Student: What surface does this nanobody cover on its target, a peptidase A2 domain-containing protein from Bacillota?

Target sequence: MKIRLENGLPIVSLRIEYRDKKIELDNVLIDTGSSNTIIDADLAGDVGIEIDPIKGKAKRMYGVGGESELCYEQPVSRLKIDSKILEEFRLQLGITRETYGFDAILGSDYFISQKSIIDYKTYSIK

Starting nanobody: QVQLVESGGGLVQAGGSLRLSCAASGSISRLAIRGWYRQAPGKQRELVAAIVGDSPAKYADSVKGRFTLSRDNAKNTVYLQMNSLKPEDTAVYYCNVQTLDDYWGQGTQVTVSS

Modelled complex:
Amino acid sequence: MKIRLENGLPIVSLRIEYRDKKIELDNVLIDTGSSNTIIDADLAGDVGIEIDPIKGKAKRMYGVGGESELCYEQPVSRLKIDSKILEEFRLQLGITRETYGFDAILGSDYFISQKSIIDYKTYSIK
Amino acid sequence: QVQLVESGGGLVQAGGSLRLSCAASGSISRLAIRGWYRQAPGKQRELVAAIVGDSPAKYADSVKGRFTLSRDNAKNTVYLQMNSLKPEDTAVYYCNVQTLDDYWGQGTQVTVSS
């Protein structure tokens, strides 16, 4: 992934694939200060990742200003992010575009699970 | 604070139809899970149908194909259209809104006579 700085924030573009559908997300925040990865619920719905009213668990999503919003956390199997297949991932779904202006936020759970290196010398995630 | 007002229950013959309504007062997140549960005498409360956001509704197997959950966001209301009713559908039906808090209606009786 290539990192762009937008207002001093690390932004990436990435592809989400789920089952037989895919979507490009162009405004994804890299946030190691977040323990959880969240995708905008409407955008996730476009690839068929929908909030499951049975398996989904309500969670508070906290923004940079300390305000909280409702999101849902649920297991998602075989979520593909670019070239990486997440066999079983606890994904959060919320209204990140309306709340923060981002298509998604990649949190520490993603980077730890993928053993990623965030490299600000080369502006890349390896 | 959210308050739920259920309506549309009653007595109907087997094979008949009823439409339940649940109007909510107050502001509800568009991500709230909204739905219906039912409880027959001596049984546990069970999910009937639920919907969230723009996702398709989910149904209990026992009602799939006969019941339809829909919503009217302008009226802050969800509807349960119940067709091909059977005596085993007899229960108190409860409207539910689940967010970070869990809200319930008072229940409406549905009785299906043979």
């Amino acid at each position: 992934m290539k990192i762009r700085l937008e207002n001093g924030l690390p932004i990436v573009s990435l592809r989400i694939e789920y089952r037989d559908k895919k979507i490009e997300l162009d405004n994804v925040l890299i946030d190691t200060g977040s323990s959880n990865t969240i995708i905008d619920a409407d955008l996730a719905g476009d690839v068929g990742i929908e909030i499951d009213p049975i398996k989904g668990k309500a969670k508070r999503m906290y923004g940079v200003g300390g305000e909280s919003e409702l999101c849902y956390e649920q297991p998602v199997s075989r979520l593909k992010i670019d070239s990486k297949i997440l066999e079983e991932f606890r994904l959060q779904l919320g209204i990140t575009r309306e709340t923060y202006g981002f298509d998604a936020i990649l949190g520490s759970d993603y980077f730890i699970s993928q053993k990623s290196i965030i490299d600000y010398k080369t502006y890349s995630i390896k | 604070q959210v308050q739920l007002v259920e309506s549309g229950g009653g007595l109907v013959q087997a094979g008949g139809s009823l439409r339940l309504s649940c109007a909510a007062s107050g502001s509800i997140s568009r991500l709230a899970i909204r739905g219906w549960y039912r409880q027959a005498p001596g049984k546990q409360r069970e999910l009937v149908a639920a919907i969230v956001g723009d996702s398709p509704a989910k149904y209990a197997d026992s009602v799939k194909g006969r019941f339809t959950l829909s919503r009217d966001n302008a009226k802050n209301t969800v509807y349960l259209q119940m067709n091909s009713l059977k005596p085993e559908d007899t229960a108190v039906y409860y409207c539910n809104v689940q967010t970070l808090d869990d809200y319930w209606g008072q229940g409406t009786q549905v009785t299906v006579s043979s």

Tutor: Numbering each chain sequentially, CDR1 covers a hydrophobic patch formed by the target's Ala41, Ile51, Tyr72, Gly94 and Ile95, bordered by acidic Asp42 and Glu98. CDR2 lies along the target loop from Glu50 to Pro53, and CDR3 meets the strands carrying target Lys59, Arg60 and Leu70. All structures and binding effects here are computed, not measured.

Student: With the starting design as the incumbent, what does L31I/D54R do?

Tutor: It is predicted to be beneficial and becomes the incumbent. Like the leucine, binder Ile31 sits against target Ile51, Gly94 and Ile95, though it leaves Ala41 and trades a backbone hydrogen bond to Tyr72 for packing. Binder Asp54 has no steady partner, whereas Arg54 grazes target Asp42. A positive charge plausibly suits this acidic edge, but either substitution could be responsible.

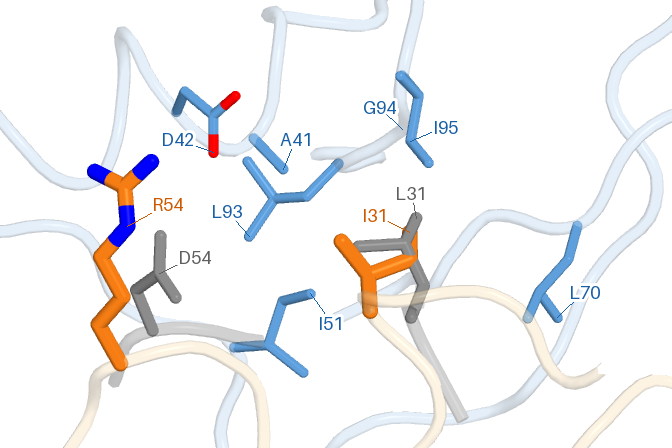
L31I/D54R near target Asp42, Ile51 and Ile95, with old side chains gray, new ones orange and target residues blue. In every panel, a dashed line is a polar contact in that particular model; the discussion ignores those that don't recur across predictions.

Student: What about I31E/A50V/T99E?

Tutor: The predicted effect is strongly deleterious. No reliable binding arrangement emerges, so the new contacts are unknown. Burying a carboxylate in place of binder Ile31 is a likely cost, though binder Ala50, against target Pro53, and Thr99, against target Leu70, change too.

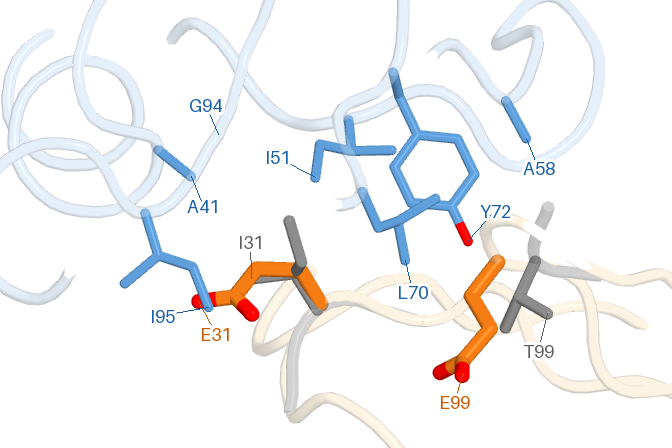
I31E and T99E near target Ile51, Leu70 and Tyr72, with the variant laid onto the earlier design's pose.

Student: And R30V/L100Y?

Tutor: This pair is predicted to be deleterious. In CDR1, valine cannot replace Arg30's salt bridges to target Asp42 and Glu98. In CDR3, Tyr100 keeps most of the leucine's packing and hydrogen-bonds to the target backbone at Glu69 and Leu70, which apparently does not compensate.

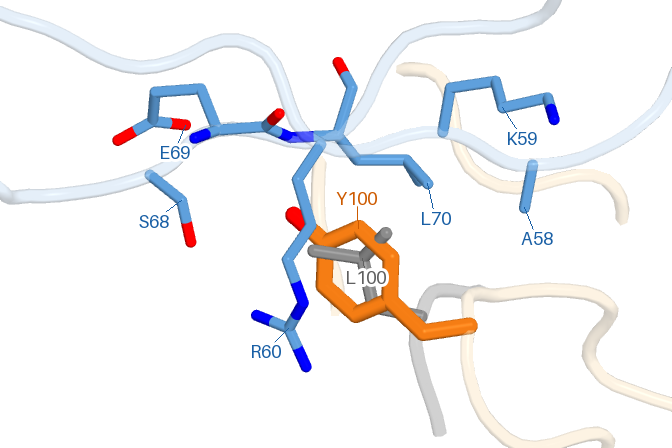
L100Y beside target Lys59, Arg60, Glu69 and Leu70.

Student: How does S55V/T99N fare?

Tutor: It is predicted to be strongly deleterious. Binder Val55 still touches target Glu50 but lacks the serine's hydrogen bond, and the more polar Asn99 only skims target Leu70, where threonine rests. The salt bridge from binder Lys58 to target Asp52 also disappears.

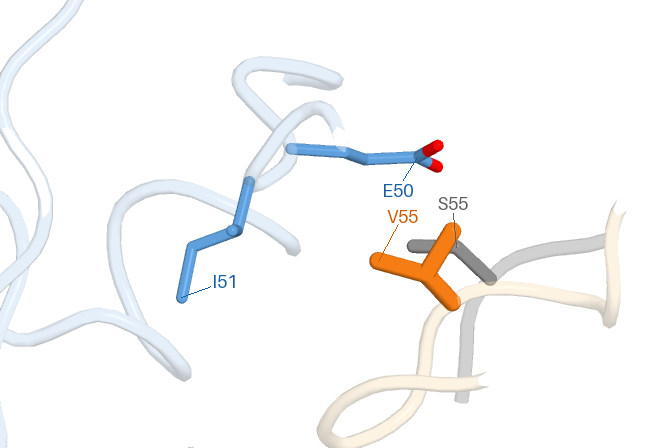
S55V beside target Glu50 and Ile51.

Student: What happens with R30D/R54M?

Tutor: A strongly deleterious effect is predicted. Neither binder Asp30 nor Met54 finds a lasting partner, and Arg30's salt bridges are gone. Removing both positive charges and adding a negative one probably sits badly with target Asp42 and Glu98.

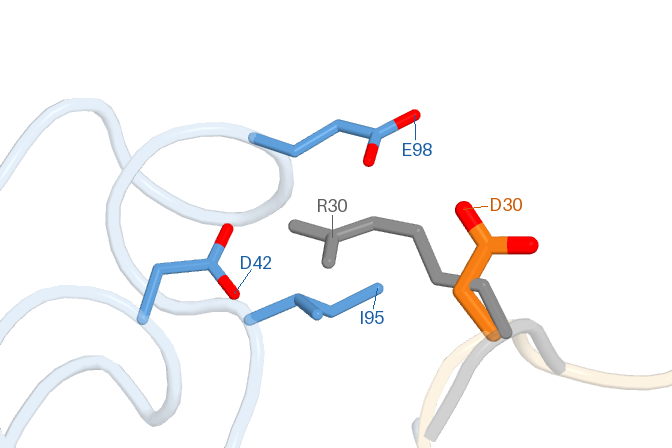
R30D near target Asp42, Ile95 and Glu98.

Student: And K58F by itself?

Tutor: That substitution is predicted to be strongly deleterious. In CDR2, phenylalanine touches target Pro53 as lysine does, but cannot form the salt bridge to target Asp52. Binder Ile31 also loses target Ile51. I infer that the charge matters here, beyond simply covering the proline.

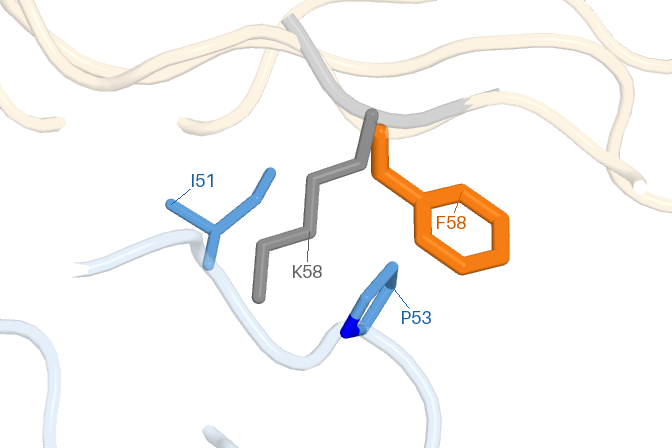
K58F near target Ile51 and Pro53, with the old binder laid onto the new pose.

Student: What comes of V52A/A57P/Q98R?

Tutor: Predicted to be beneficial, this variant becomes the incumbent. Binder Arg98 keeps the glutamine's backbone hydrogen bond to target Tyr72 and also reaches the backbone of target Pro53 and Gly56, as suits a long hydrogen-bond donor. Binder Ala52 keeps target Ile51 but releases Pro53, and binder position 57 has no stable contact before or after. Binder Arg54 settles against target Asp42, while Ser55 loses its hydrogen bond. The credit cannot be divided from this variant.

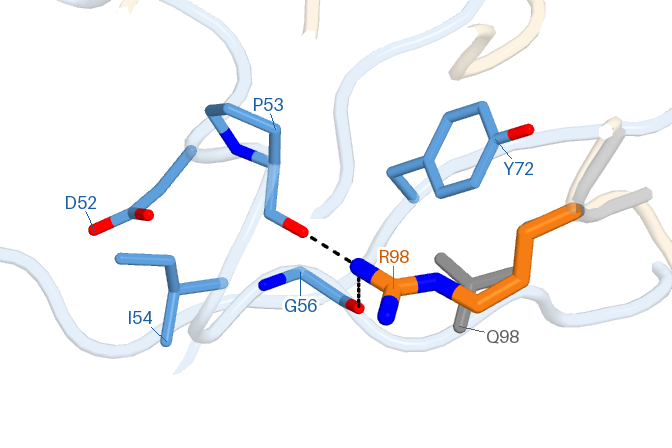
Q98R beside target Pro53, Gly56 and Tyr72.

Student: How about S29D/I31T/P56Y?

Tutor: Together they are predicted to be strongly deleterious. Binder Thr31 retains only target Ile51, giving up Tyr72, Gly94 and Ile95, so it may be too small and polar for the patch. Binder Asp29 moves against target Leu70, and Tyr56 loses the proline's faint touch on target Glu50.

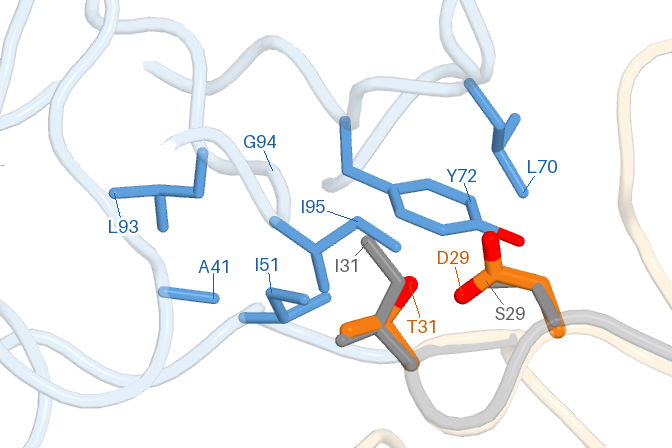
I31T and S29D near target Ile51, Leu70, Tyr72 and Ile95.

Student: What does I31L do alone?

Tutor: It is predicted to be neutral, so the incumbent keeps isoleucine. Binder Leu31 covers the same target residues and adds Ala41. Either aliphatic side chain seems to fit, which suggests that D54R supplies the gain in L31I/D54R, although the background differs.

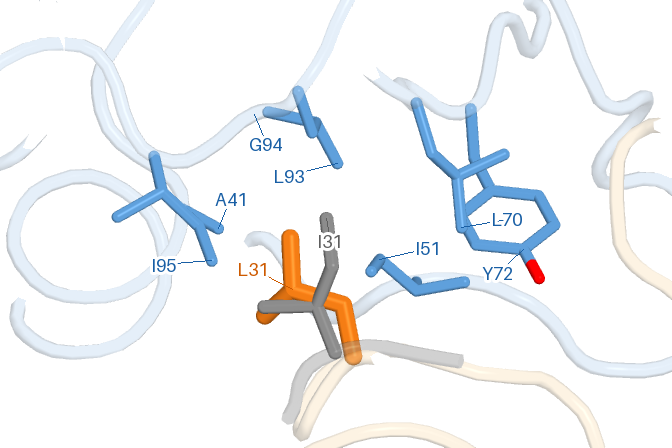
I31L among target Ala41, Ile51, Tyr72 and Ile95.

Student: And R30E/I31W/I33W?

Tutor: The prediction is strongly deleterious. Binder Trp31 touches more of the target than isoleucine does, and Trp33 preserves the contacts with target Ile51, Pro53 and Tyr72. But binder Glu30 forfeits the arginine's salt bridges, framework Leu47 leaves target Ile54, and binder Lys58 leaves target Pro53. Charge reversal, crowding or both could outweigh the extra packing.

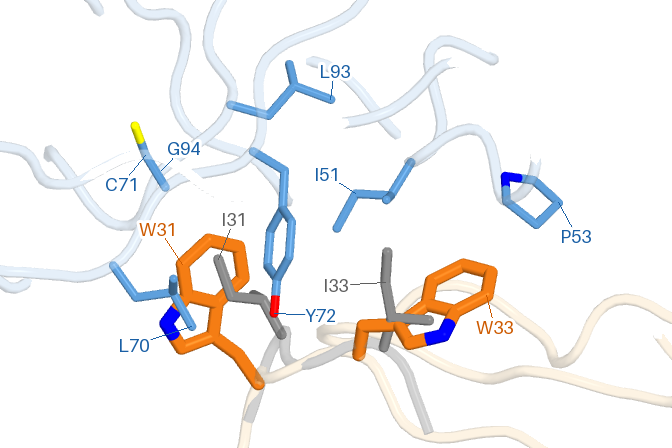
I31W and I33W against target Ile51, Pro53, Leu70 and Tyr72.

Student: What is the effect of I31L/A52V/R98Q?

Tutor: These reversions are predicted to be strongly deleterious. Binder Gln98 cannot reach the backbone of target Pro53 and Gly56, Val52 touches target Ile51 as alanine does, and Leu31 shifts from target Ile51 toward Leu70. Since I31L alone is neutral, suspicion falls on the other two substitutions or on the combination.

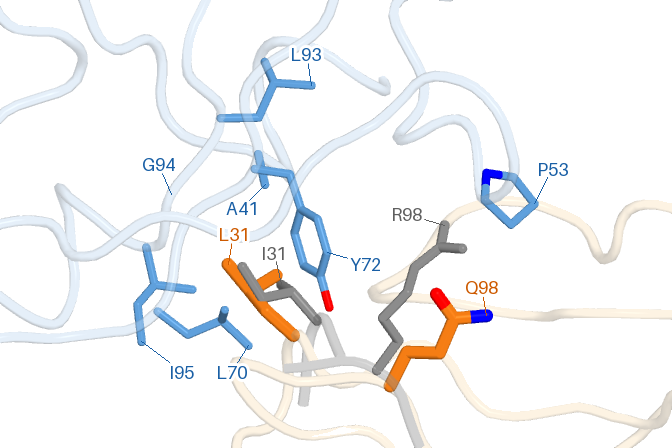
I31L and R98Q near target Pro53, Tyr72 and Ile95.

Student: What about S55G?

Tutor: This one is predicted to be beneficial and is carried forward as the incumbent. Where binder Ser55 merely rests against target Glu50, Gly55 makes a backbone hydrogen bond to it. Glycine's freedom of conformation may let CDR2 turn its backbone toward that residue.

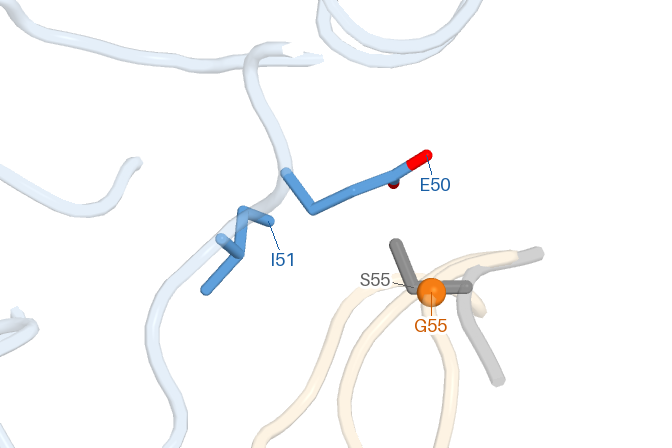
S55G beside target Glu50 and Ile51.

Student: How does A32L/L100K turn out?

Tutor: It is predicted to be strongly deleterious, and the binder shifts. Binder Leu32, replacing an alanine at the fringe of the interface, moves onto the hydrophobic patch, while Ile31 loses target Ile51 and Tyr72. Binder Lys100 abandons the leucine's packing on target Ala58, Lys59 and Arg60 for Glu69. Binder Arg30 also loses its salt bridge to target Glu98, so the new contacts seem to come at the expense of established ones.

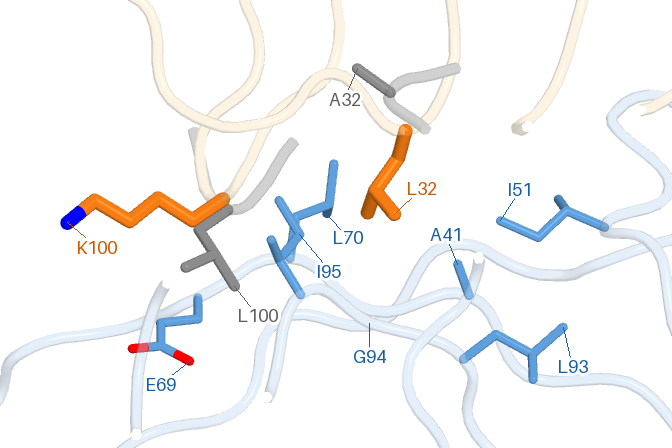
L100K and A32L near target Ile51, Glu69 and Leu70, with the old binder laid onto the new pose.

Student: And A52V alone?

Tutor: Valine there is predicted to be deleterious. It adds contact with target Pro53, but binder Arg54 loses the packing, salt bridge and hydrogen bond it makes with target Asp42 in the incumbent. The extra bulk may nudge CDR2 out of place.

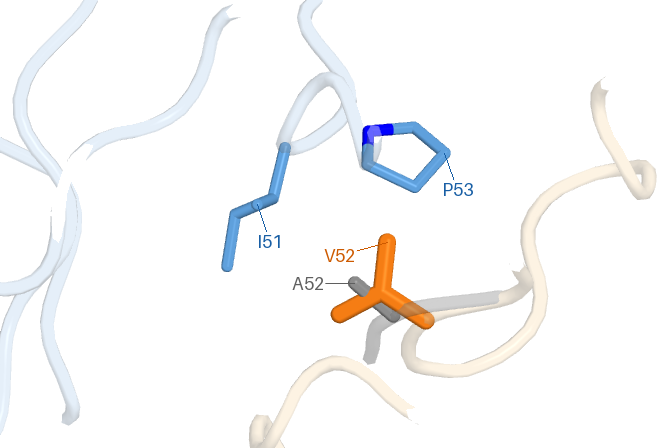
A52V beside target Ile51 and Pro53.

Student: What does R54D/G55E/L100K give?

Tutor: A strongly deleterious result is predicted. Binder Asp54 loses the arginine's salt bridges to target Asp42 and Asp46. Binder Glu55 gains contact with target Ile51 but lies close to Glu50, and binder Lys100 lies close to target Arg60. All three new charges match those of the nearby target surface, so repulsion is a likely cause.

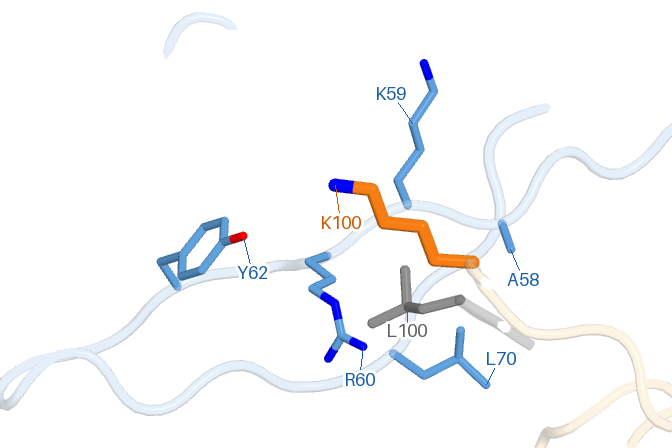
L100K near target Lys59, Arg60 and Leu70.

Student: What about I31F/A32P?

Tutor: This variant is predicted to be strongly deleterious. Binder Phe31 gains target Ala41 but loses Tyr72 and Gly94. Binder Pro32, like alanine, hardly meets the target, yet neighbouring Ile33 loses its backbone hydrogen bond to target Tyr72. The ring's bulk or proline's rigidity may distort CDR1.

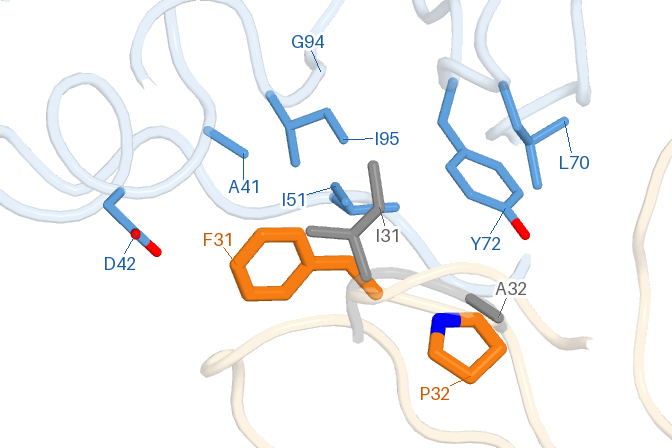
I31F and A32P near target Ala41, Ile51 and Tyr72.

Student: And A32P/G55P?

Tutor: The two prolines are predicted to be strongly deleterious. Binder Pro32 again only brushes target Tyr72. Binder Pro55 has no backbone NH to donate, and the glycine's hydrogen bond to target Glu50 disappears. Binder Arg54 swings from target Asp42 to Glu50, suggesting a reshaped CDR2.

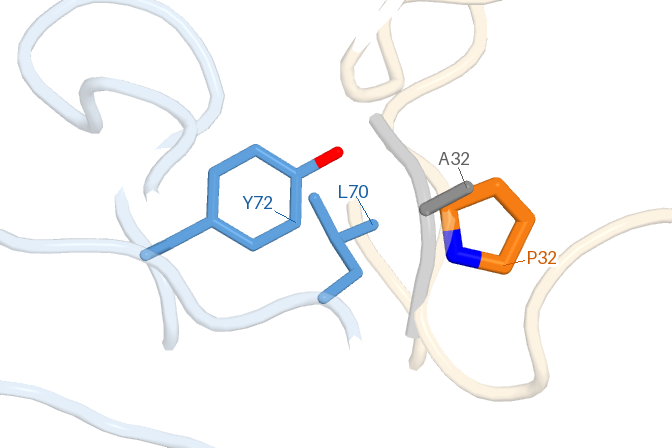
A32P beside target Leu70 and Tyr72.

Student: How does A32F/A52N/L100R compare?

Tutor: It is predicted to be strongly deleterious. Binder Arg100 exchanges the leucine's packing for a position near like-charged target Arg60. Binder Phe32 gains target Leu70 and Asn52 keeps target Ile51, but hydrogen bonds are lost from binder Ile33 to target Tyr72 and from binder Arg98 to target Gly56. Repulsion and crowding may both contribute.

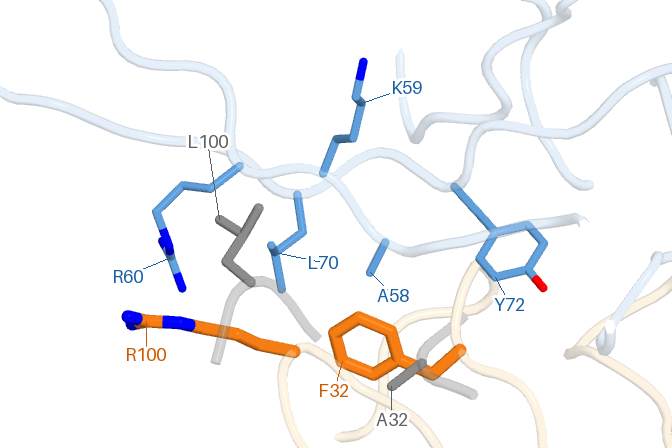
L100R and A32F near target Arg60, Leu70 and Tyr72.

Student: Which design is best overall?

Tutor: The incumbent carrying L31I/V52A/D54R/S55G/A57P/Q98R. It is predicted to bind far better than the starting nanobody, with a confidently modelled interface.

Final sequence: QVQLVESGGGLVQAGGSLRLSCAASGSISRIAIRGWYRQAPGKQRELVAAIAGRGPPKYADSVKGRFTLSRDNAKNTVYLQMNSLKPEDTAVYYCNVRTLDDYWGQGTQVTVSS

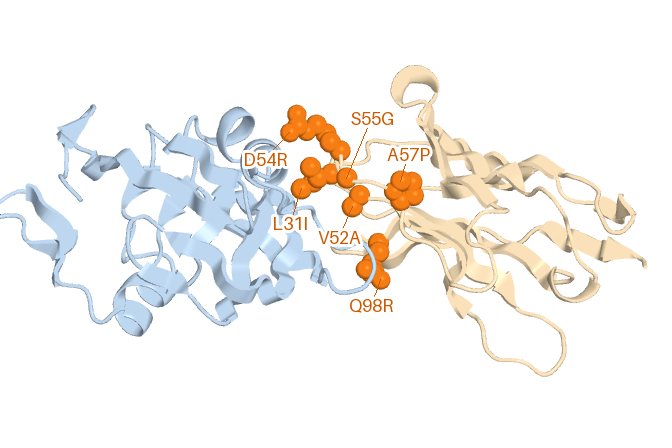
The whole final complex, with the target pale blue, the binder pale orange and side chains that differ from the start as orange spheres.

Student: So what does this target want from a binder?

Tutor: The predictions favor an aliphatic centre with positive charges facing the target's acidic rim. Binder position 31 takes isoleucine or leucine against target Ile51, Tyr72, Gly94 and Ile95, with binder Ile33 alongside. Binder Arg30 pairs with target Asp42 and Glu98, Arg54 with target Asp42 and Asp46, and Lys58 with target Asp52. Binder Arg98 reaches the target backbone at Pro53 and Gly56, and binder Leu100 lies across target Ala58, Lys59, Arg60 and Leu70. In CDR2, small residues are favored: alanine at 52 and glycine at 55.

The predictions argue against acids at binder positions 30, 54 and 55, positive charge at 100, polar or aromatic residues at 31, and bulk or proline at 32, though these warnings rest on combined substitutions. Single substitutions give the firmest predicted guidance: keep lysine over phenylalanine at 58, alanine over valine at 52, and glycine over serine at 55.